# Editing a minibinder against an acyl-CoA thioesterase

The target, an acyl-CoA thioesterase from Actinomycetota: MFVHRERVRFRDLDPMGHVNNAVFLTYIESARVEFLRHLGAAPTLDDMGIIVARAEIDFRAPVRLGDEVEVSVSASRFGDKSFDLEHELRVDGKVVAEAKTVLVSYDYSKREPVPIPDEWREKLAA

The starting minibinder, 64 residues long: RRRSPVADVPTQPGSSSRVILDIDLDSLLDDLFFRATVTITDFDTGDVDVYDIDVADKDAFHFN

This is the structural model for those sequences.
């Protein structure tokens, strides 16, 4: 199981002293980037051919300054042109949010989805 | 510069809520934005709110 860690910054907080809900998407994005880099599936920015098509996030508990957020990443589904990643966000072992993201393999020059490259499939399935 | 639409969702301590972002991948045209919807469900009240938004592709889809 791949886990990425984020330390909460003061800039992440809303006026109530809790991490803004949108910032959780940023933590998930950072975790996704690190996961793909760890697999060797995204060695440079020019090699990134994915788009987030859908994100579902369940918020369970607030996160505060000084917390360290652990974001897990696991692949749960593979289609021809898309794959799902699932995430648990934890502080001190307690789930604070759960998420699923749907990512689409995408050709920016043609502006269209394309099949997931075989190398990516092999690495994500491992 | 446009903020993420999820940034406008209120923080709810200890409450259960769900945010779904759906991006219409067929909506990308010469203006470099996708159309998207955000659906927010508050499981404590049962309220459902739906928002139509624009999402810049460079802000939503690339490494940092």
């Amino acid at each position: 199981m791949f886990v990425h860690r984020e330390r909460v910054r003061f800039r992440d907080l809303d006026p109530m002293g809790h991490v803004n809900n949108a910032v959780f998407l940023t933590y998930i994005e950072s975790a996704r980037v690190e996961f793909l880099r760890h697999l060797g599936a995204a060695p440079t920015l020019d090699d990134m051919g994915i788009i987030v098509a859908r994100a579902e996030i369940d918020f369970r508990a607030p996160v505060r300054l000084g917390d360290e957020v652990e974001v897990s990443v696991s692949a749960s589904r593979f289609g021809d042109k898309s794959f799902d990643l699932e995430h648990e966000l934890r502080v001190d072992g307690k789930v604070v949010a759960e998420a699923k993201t749907v990512l689409v393999s995408y050709d920016y020059s043609k502006r269209e989805p394309v099949p997931i490259p075989d190398e990516w499939r092999e690495k994500l399935a491992a | 510069r446009r903020r993420s639409p999820v940034a406008d969702v209120p923080t709810q301590p200890g409450s259960s809520s769900r945010v779904i972002l759906d991006i219409d991948l067929d909506s990308l045209l010469d203006d470099l934005f996708f159309r998207a919807t955000v659906t927010i469900t508050d499981f404590d009240t049962g309220d459902v709110d739906v928002y139509d938004i624009d999402v810049a592709d460079k802000d939503a889809f690339h490494f940092n």

The site centres on a target strand, Ile50 to Phe59, whose backbone pairs with binder residues 17 to 23. Nearby, the binder's first helix meets target Asn21, Ala22 and Leu25. All structures and binding effects here come from computation, not measurement.

## L25F

Binder Leu25, in a loop, rests against target Ile51, Ala53 and Val104. Does a ring suit this hydrophobic patch?

Prediction: The edit destabilizes the complex relative to the start. No reliable pose emerges; phenylalanine may be too bulky.

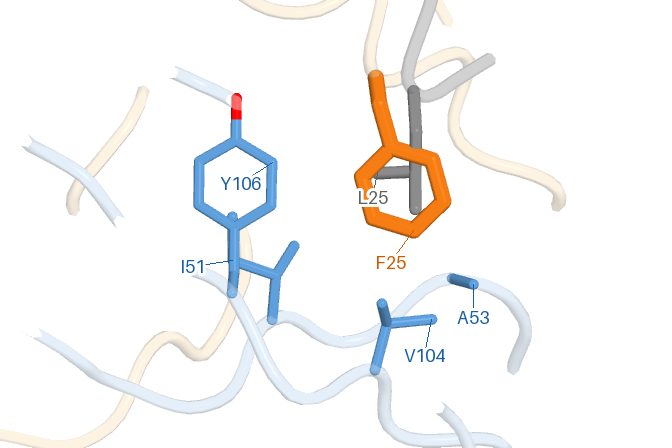
L25F near target Ile51, Ala53 and Val104, with the old side chain gray, the new orange and target residues blue. In every panel, a dashed line is a polar contact in that particular model; the text counts only contacts that most of the models share.

## V19A/F63L

Binder Val19 pairs backbones with target Ile57 and touches Phe59, while binder loop residue Phe63 meets target Leu36 and Ala42. What if both shrink?

Prediction: The complex is greatly destabilized, and its pose is uncertain. Lost hydrophobic contact is a plausible cause.

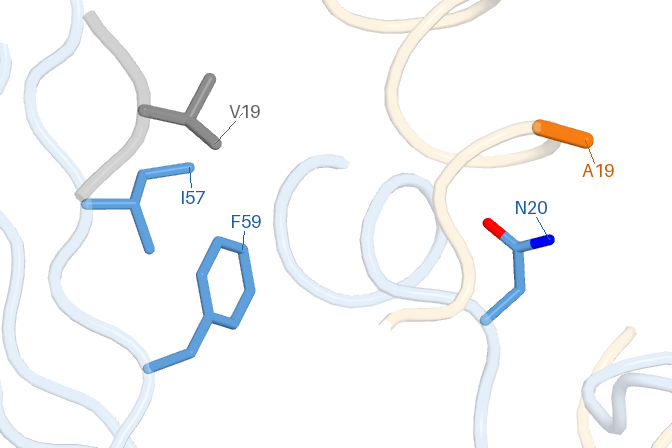
V19A, laid onto the earlier pose, near target Asn20, Ile57 and Phe59.

## V19A

What if only binder Val19 is shortened, beside target Phe59?

Prediction: This destabilizes the complex, though less than the pair does, so the start remains the running best. There is no dependable pose, but alanine probably covers Phe59 poorly.

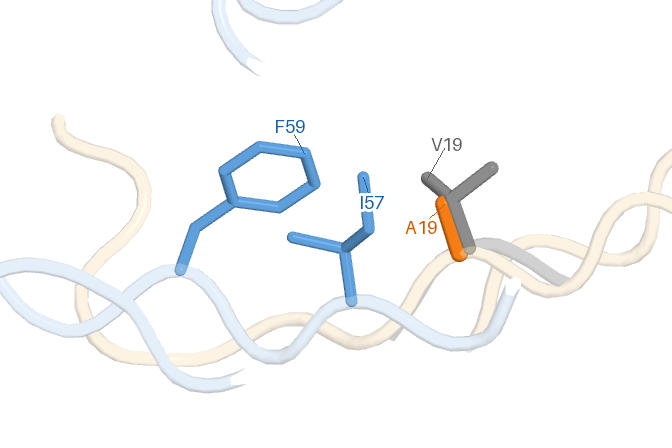
V19A beside target Ile57 and Phe59.

## P10V

Binder Pro10, in the first helix, makes a backbone hydrogen bond to target Asn21. How does valine compare?

Prediction: Valine stabilizes the complex and joins the running best. It packs against target Asn21 and Ala22, which may seat the helix better. The pose shifts, and binder Phe63 now lies on target Leu25 and Val52.

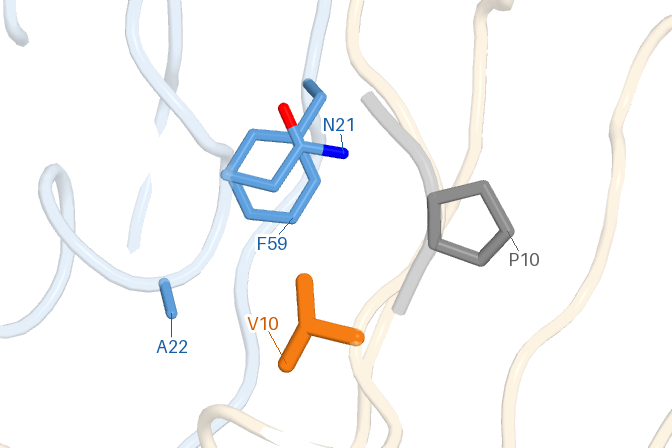
P10V near target Asn21, Ala22 and Phe59, with the old binder laid onto the new pose.

## S16N

Binder Ser16, in a loop, only grazes target Phe59. Does a longer polar side chain matter?

Prediction: Stability is about the same, and the edit is set aside. Some contacts change elsewhere, but Asn16 stays peripheral.

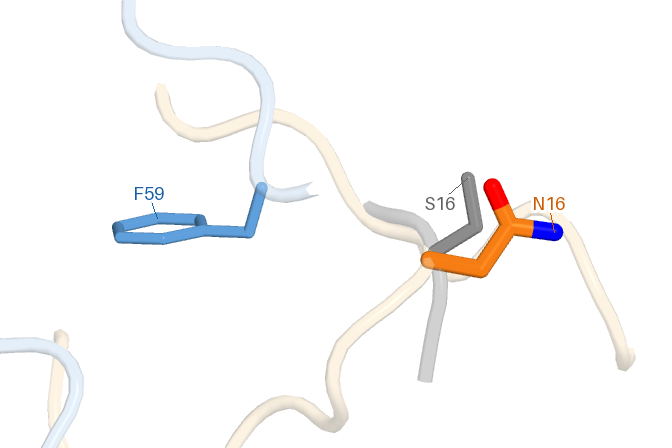
S16N beside target Phe59.

## V19A/F63L with Val10

Binder Val19 still touches target Phe59, while binder Phe63 contacts target Leu25 and Val52. How does shrinking both fare in this setting?

Prediction: The pair strongly destabilizes the complex, leaving no trustworthy pose. The earlier single edit makes Ala19 a likely contributor.

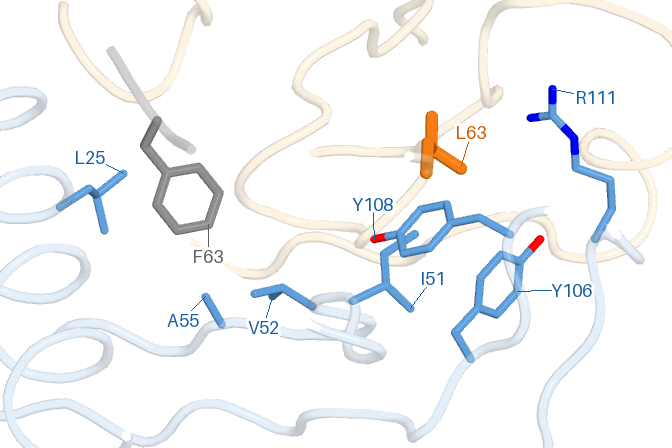
F63L, laid onto the earlier pose, near target Leu25, Val52 and Ala55.

## D57L/F63L

Binder Asp57, in the second helix, forms a salt bridge with target Arg111. Binder Phe63 sits on target Leu25 and Val52. What do two leucines do?

Prediction: Together they stabilize the complex, and both are carried forward. Leu57 lies against target Tyr106, Tyr108 and Arg111, while Leu63 keeps the ring's partners. Covering the tyrosines may outweigh the salt bridge, though neither edit is tested alone.

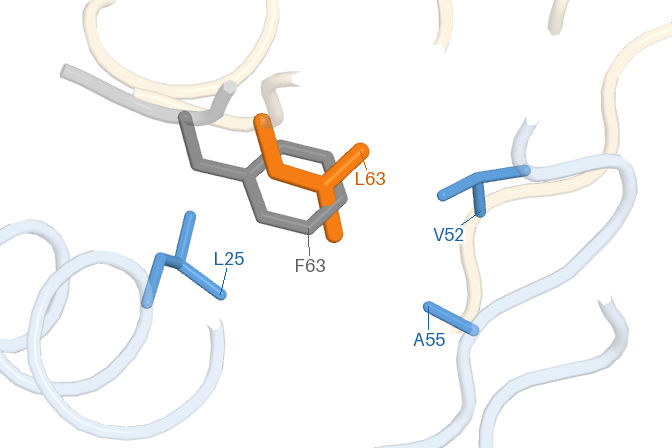
F63L among target Leu25, Val52 and Ala55.

## P13I

Binder loop residue Pro13 touches target Met16, and its backbone hydrogen-bonds to target Asn21. What does isoleucine change?

Prediction: Stability hardly moves, so proline stays. Ile13 loses the Met16 contact but keeps the hydrogen bond, which may matter more.

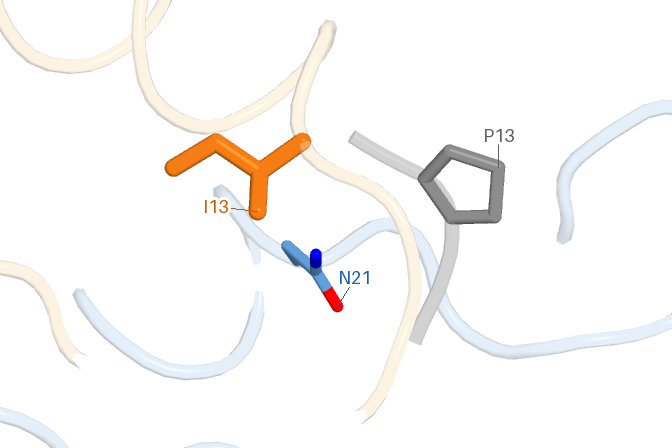
P13I beside target Asn21, with the old binder laid onto the new pose.

## L57V

Binder Leu57 spans target Tyr106, Tyr108 and Arg111. What happens with the shorter valine?

Prediction: The complex is about as stable, and leucine is retained. Val57 reaches only Tyr108, suggesting that the other contacts are dispensable.

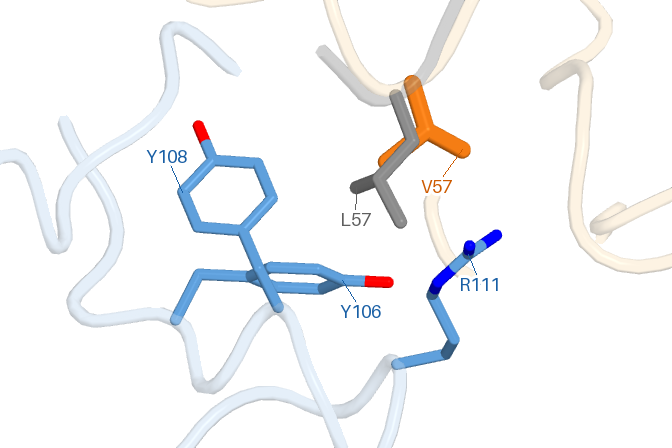
L57V near target Tyr106, Tyr108 and Arg111.

## F34Y/L63F

Binder Phe34, on the second strand, contacts target Ile51 and Tyr106; binder Leu63 contacts target Leu25 and Val52. What follows from adding a hydroxyl and restoring a ring?

Prediction: This design destabilizes the complex. Tyr34 hydrogen-bonds to target Tyr106, the pose shifts, and Phe63 moves to target Val33, Leu36, Pro43 and Ile50. Either the polar hydroxyl or the relocation could be responsible.

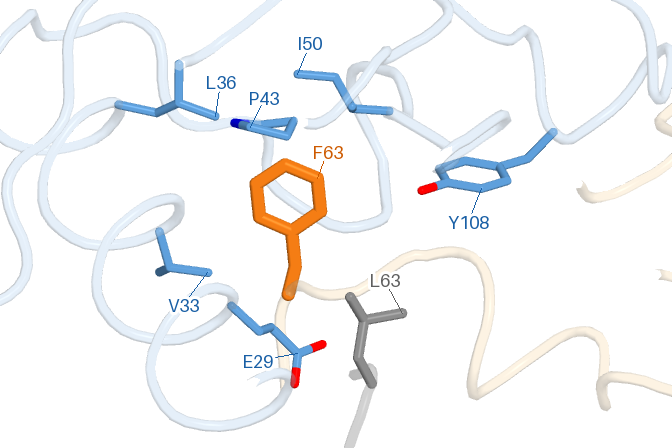
L63F near target Val33, Leu36, Pro43 and Ile50, with the old binder laid onto the new pose.

## N64I

The binder's terminal Asn64 hydrogen-bonds to target Thr26 and the backbone of Ala22. How does a nonpolar residue fare?

Prediction: Stability is essentially unchanged, and asparagine stays. Ile64 leans on target Leu25 and Thr26, perhaps offsetting the lost bonds.

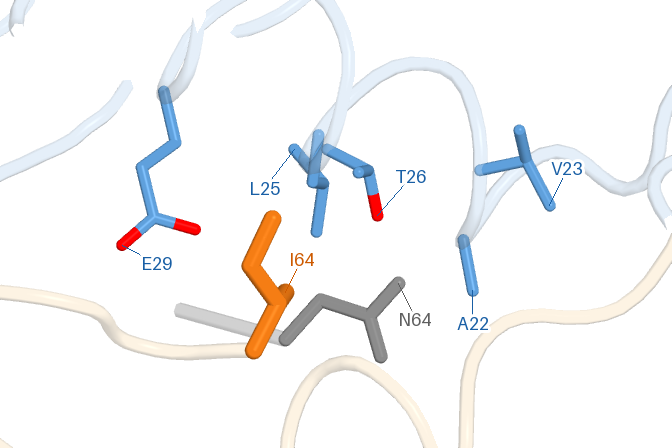
N64I near target Ala22, Leu25 and Thr26.

## I20W/A60V

Binder strand residue Ile20 touches target Glu56. Binder Ala60, in the second helix, touches target Ile51 and pairs backbones with Val52. What if both grow?

Prediction: The edits sharply destabilize the complex, and no convincing pose remains. Crowding may disrupt backbone pairing, but either edit could be the cause.

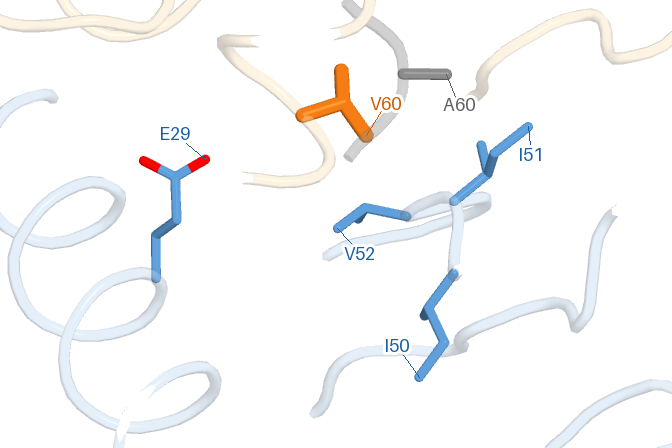
A60V near target Ile50, Ile51 and Val52.

## P13A/S16N

Binder Pro13 contacts target Met16 and Asn21, while binder Ser16 skims target Phe59 and Arg60. How does the loop take both edits?

Prediction: They stabilize the complex, giving a new running best. Ala13 keeps the Asn21 bond and meets Phe59, and binder Thr11 gains a hydrogen bond to target Asn20. S16N alone was neutral earlier, which hints that alanine contributes more, perhaps fitting where isoleucine does not.

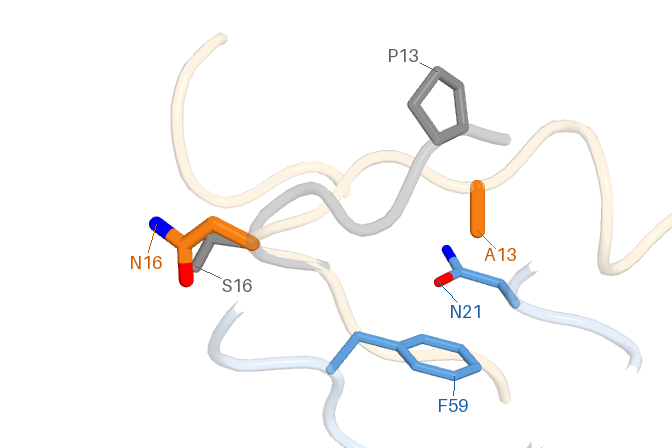
P13A/S16N near target Asn21 and Phe59, with the old binder laid onto the new pose.

## T11S

Binder Thr11, in the first helix, hydrogen-bonds to target Asn20. Does its methyl group matter?

Prediction: Serine leaves stability much as it was and is not adopted. It only brushes target Asn20 and Ala22, without the bond.

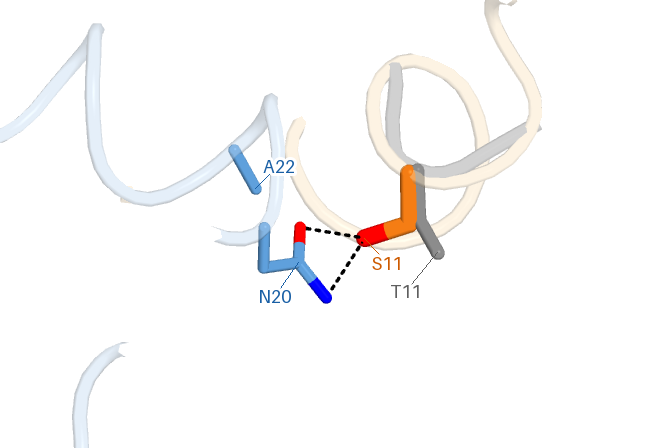
T11S beside target Asn20 and Ala22.

## T11A

What if binder Thr11 also loses the hydroxyl it offers target Asn20?

Prediction: Again there is no clear change, and threonine stays. Ala11 scarcely reaches target Asn20 and Ala22, so the bond appears to contribute little.

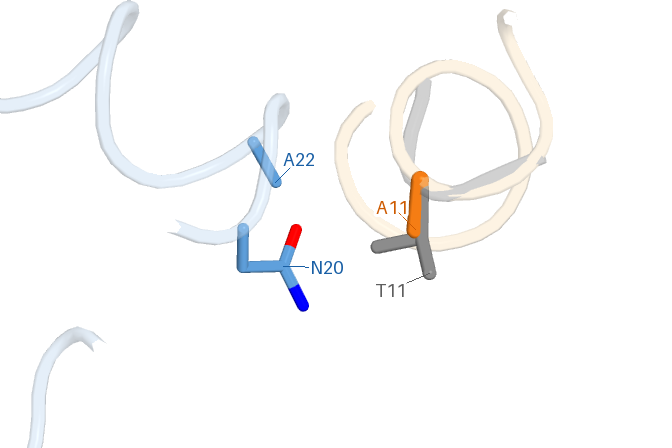
T11A beside target Asn20 and Ala22.

## I23F

Binder strand residue Ile23 meets target Ala53 through both backbone pairing and side-chain packing. How does phenylalanine do here?

Prediction: It destabilizes the complex. Both contacts persist, but binder Phe61 loses its hold on target Arg32 and Met48. The local contacts do not explain the result; the ring may disturb packing farther away.

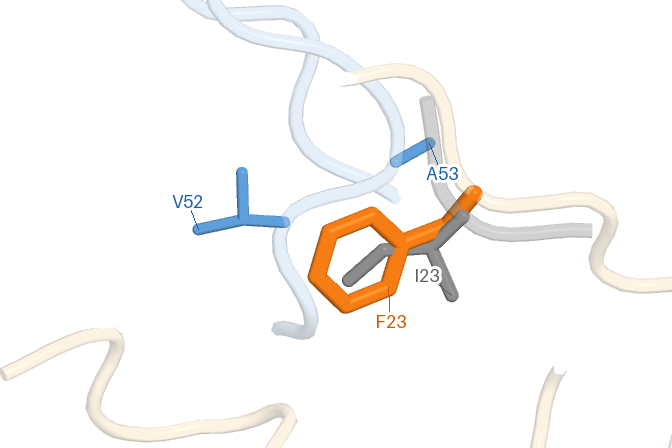
I23F beside target Val52 and Ala53.

## L32G

Binder Leu32, in a loop, has no lasting contact with the target. Does removing its side chain matter?

Prediction: Glycine stabilizes the complex and is kept. It merely grazes target Arg111, but binder Asp30 gains a backbone hydrogen bond to that arginine as binder Asp31 loses contact. Glycine's flexibility may let the loop settle differently.

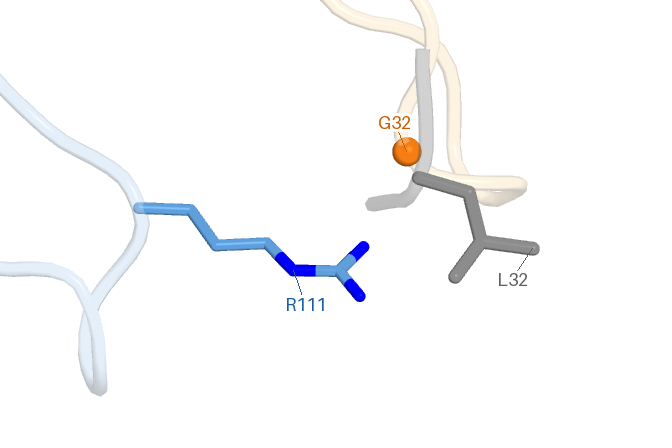
L32G near target Arg111.

## L21I

Binder Leu21 pairs backbones with target Ala55 and packs against it. What does a beta-branched isomer do on this strand?

Prediction: The effect on stability is negligible, and leucine stays. Ile21 preserves both contacts, probably explaining the tie.

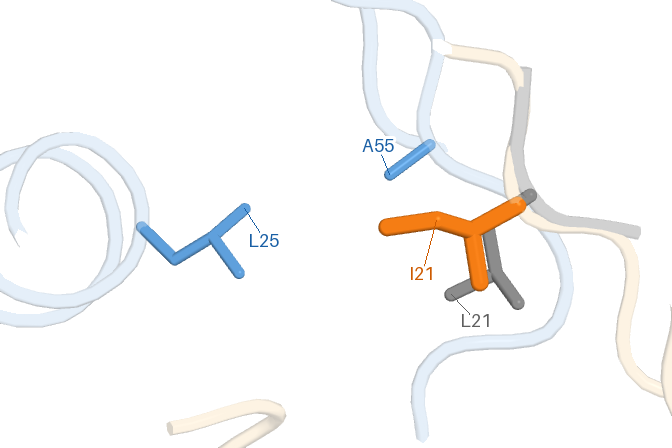
L21I near target Leu25 and Ala55.

## What this target wants

The best design overall carries P10V/P13A/S16N/L32G/D57L/F63L. It is predicted to stabilize the complex greatly relative to the start, with a confidently modelled interface.

Its sequence: RRRSPVADVVTQAGSNSRVILDIDLDSLLDDGFFRATVTITDFDTGDVDVYDIDVALKDAFHLN

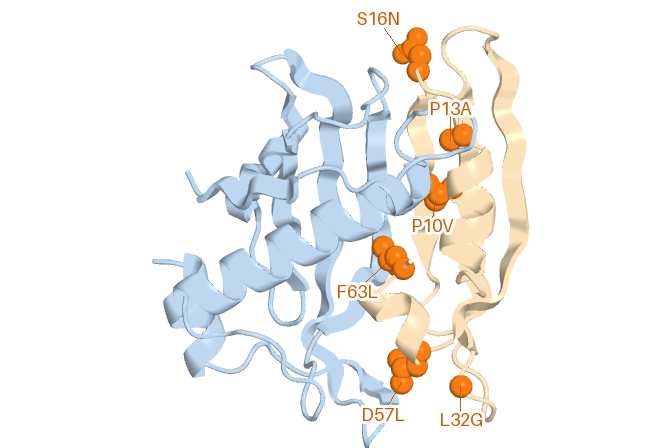
The final complex, with the target pale blue, the binder pale orange and side chains that differ from the start as orange spheres.

The predictions favor a binder strand whose residues 17, 19, 21 and 23 pair with target Phe59, Ile57, Ala55 and Ala53. Medium aliphatic side chains suit this stretch of the binder: Val19, leucine or isoleucine at 21, Ile23 and the nearby Leu25. Binder Arg18 and Asp22 add salt bridges to target Asp58 and Arg54, though neither is varied.

Around that strand, the favored binder has Val10 against the target helix, a small Ala13 by target Phe59, leucine or valine at 57 on target Tyr108, Leu63 on target Leu25 and Val52, and glycine at 32. Binder positions 11, 16 and 64 appear tolerant.

The predictions argue against shrinking binder Val19 or placing phenylalanine at 23 or 25, and against the pairs I20W/A60V and F34Y/L63F.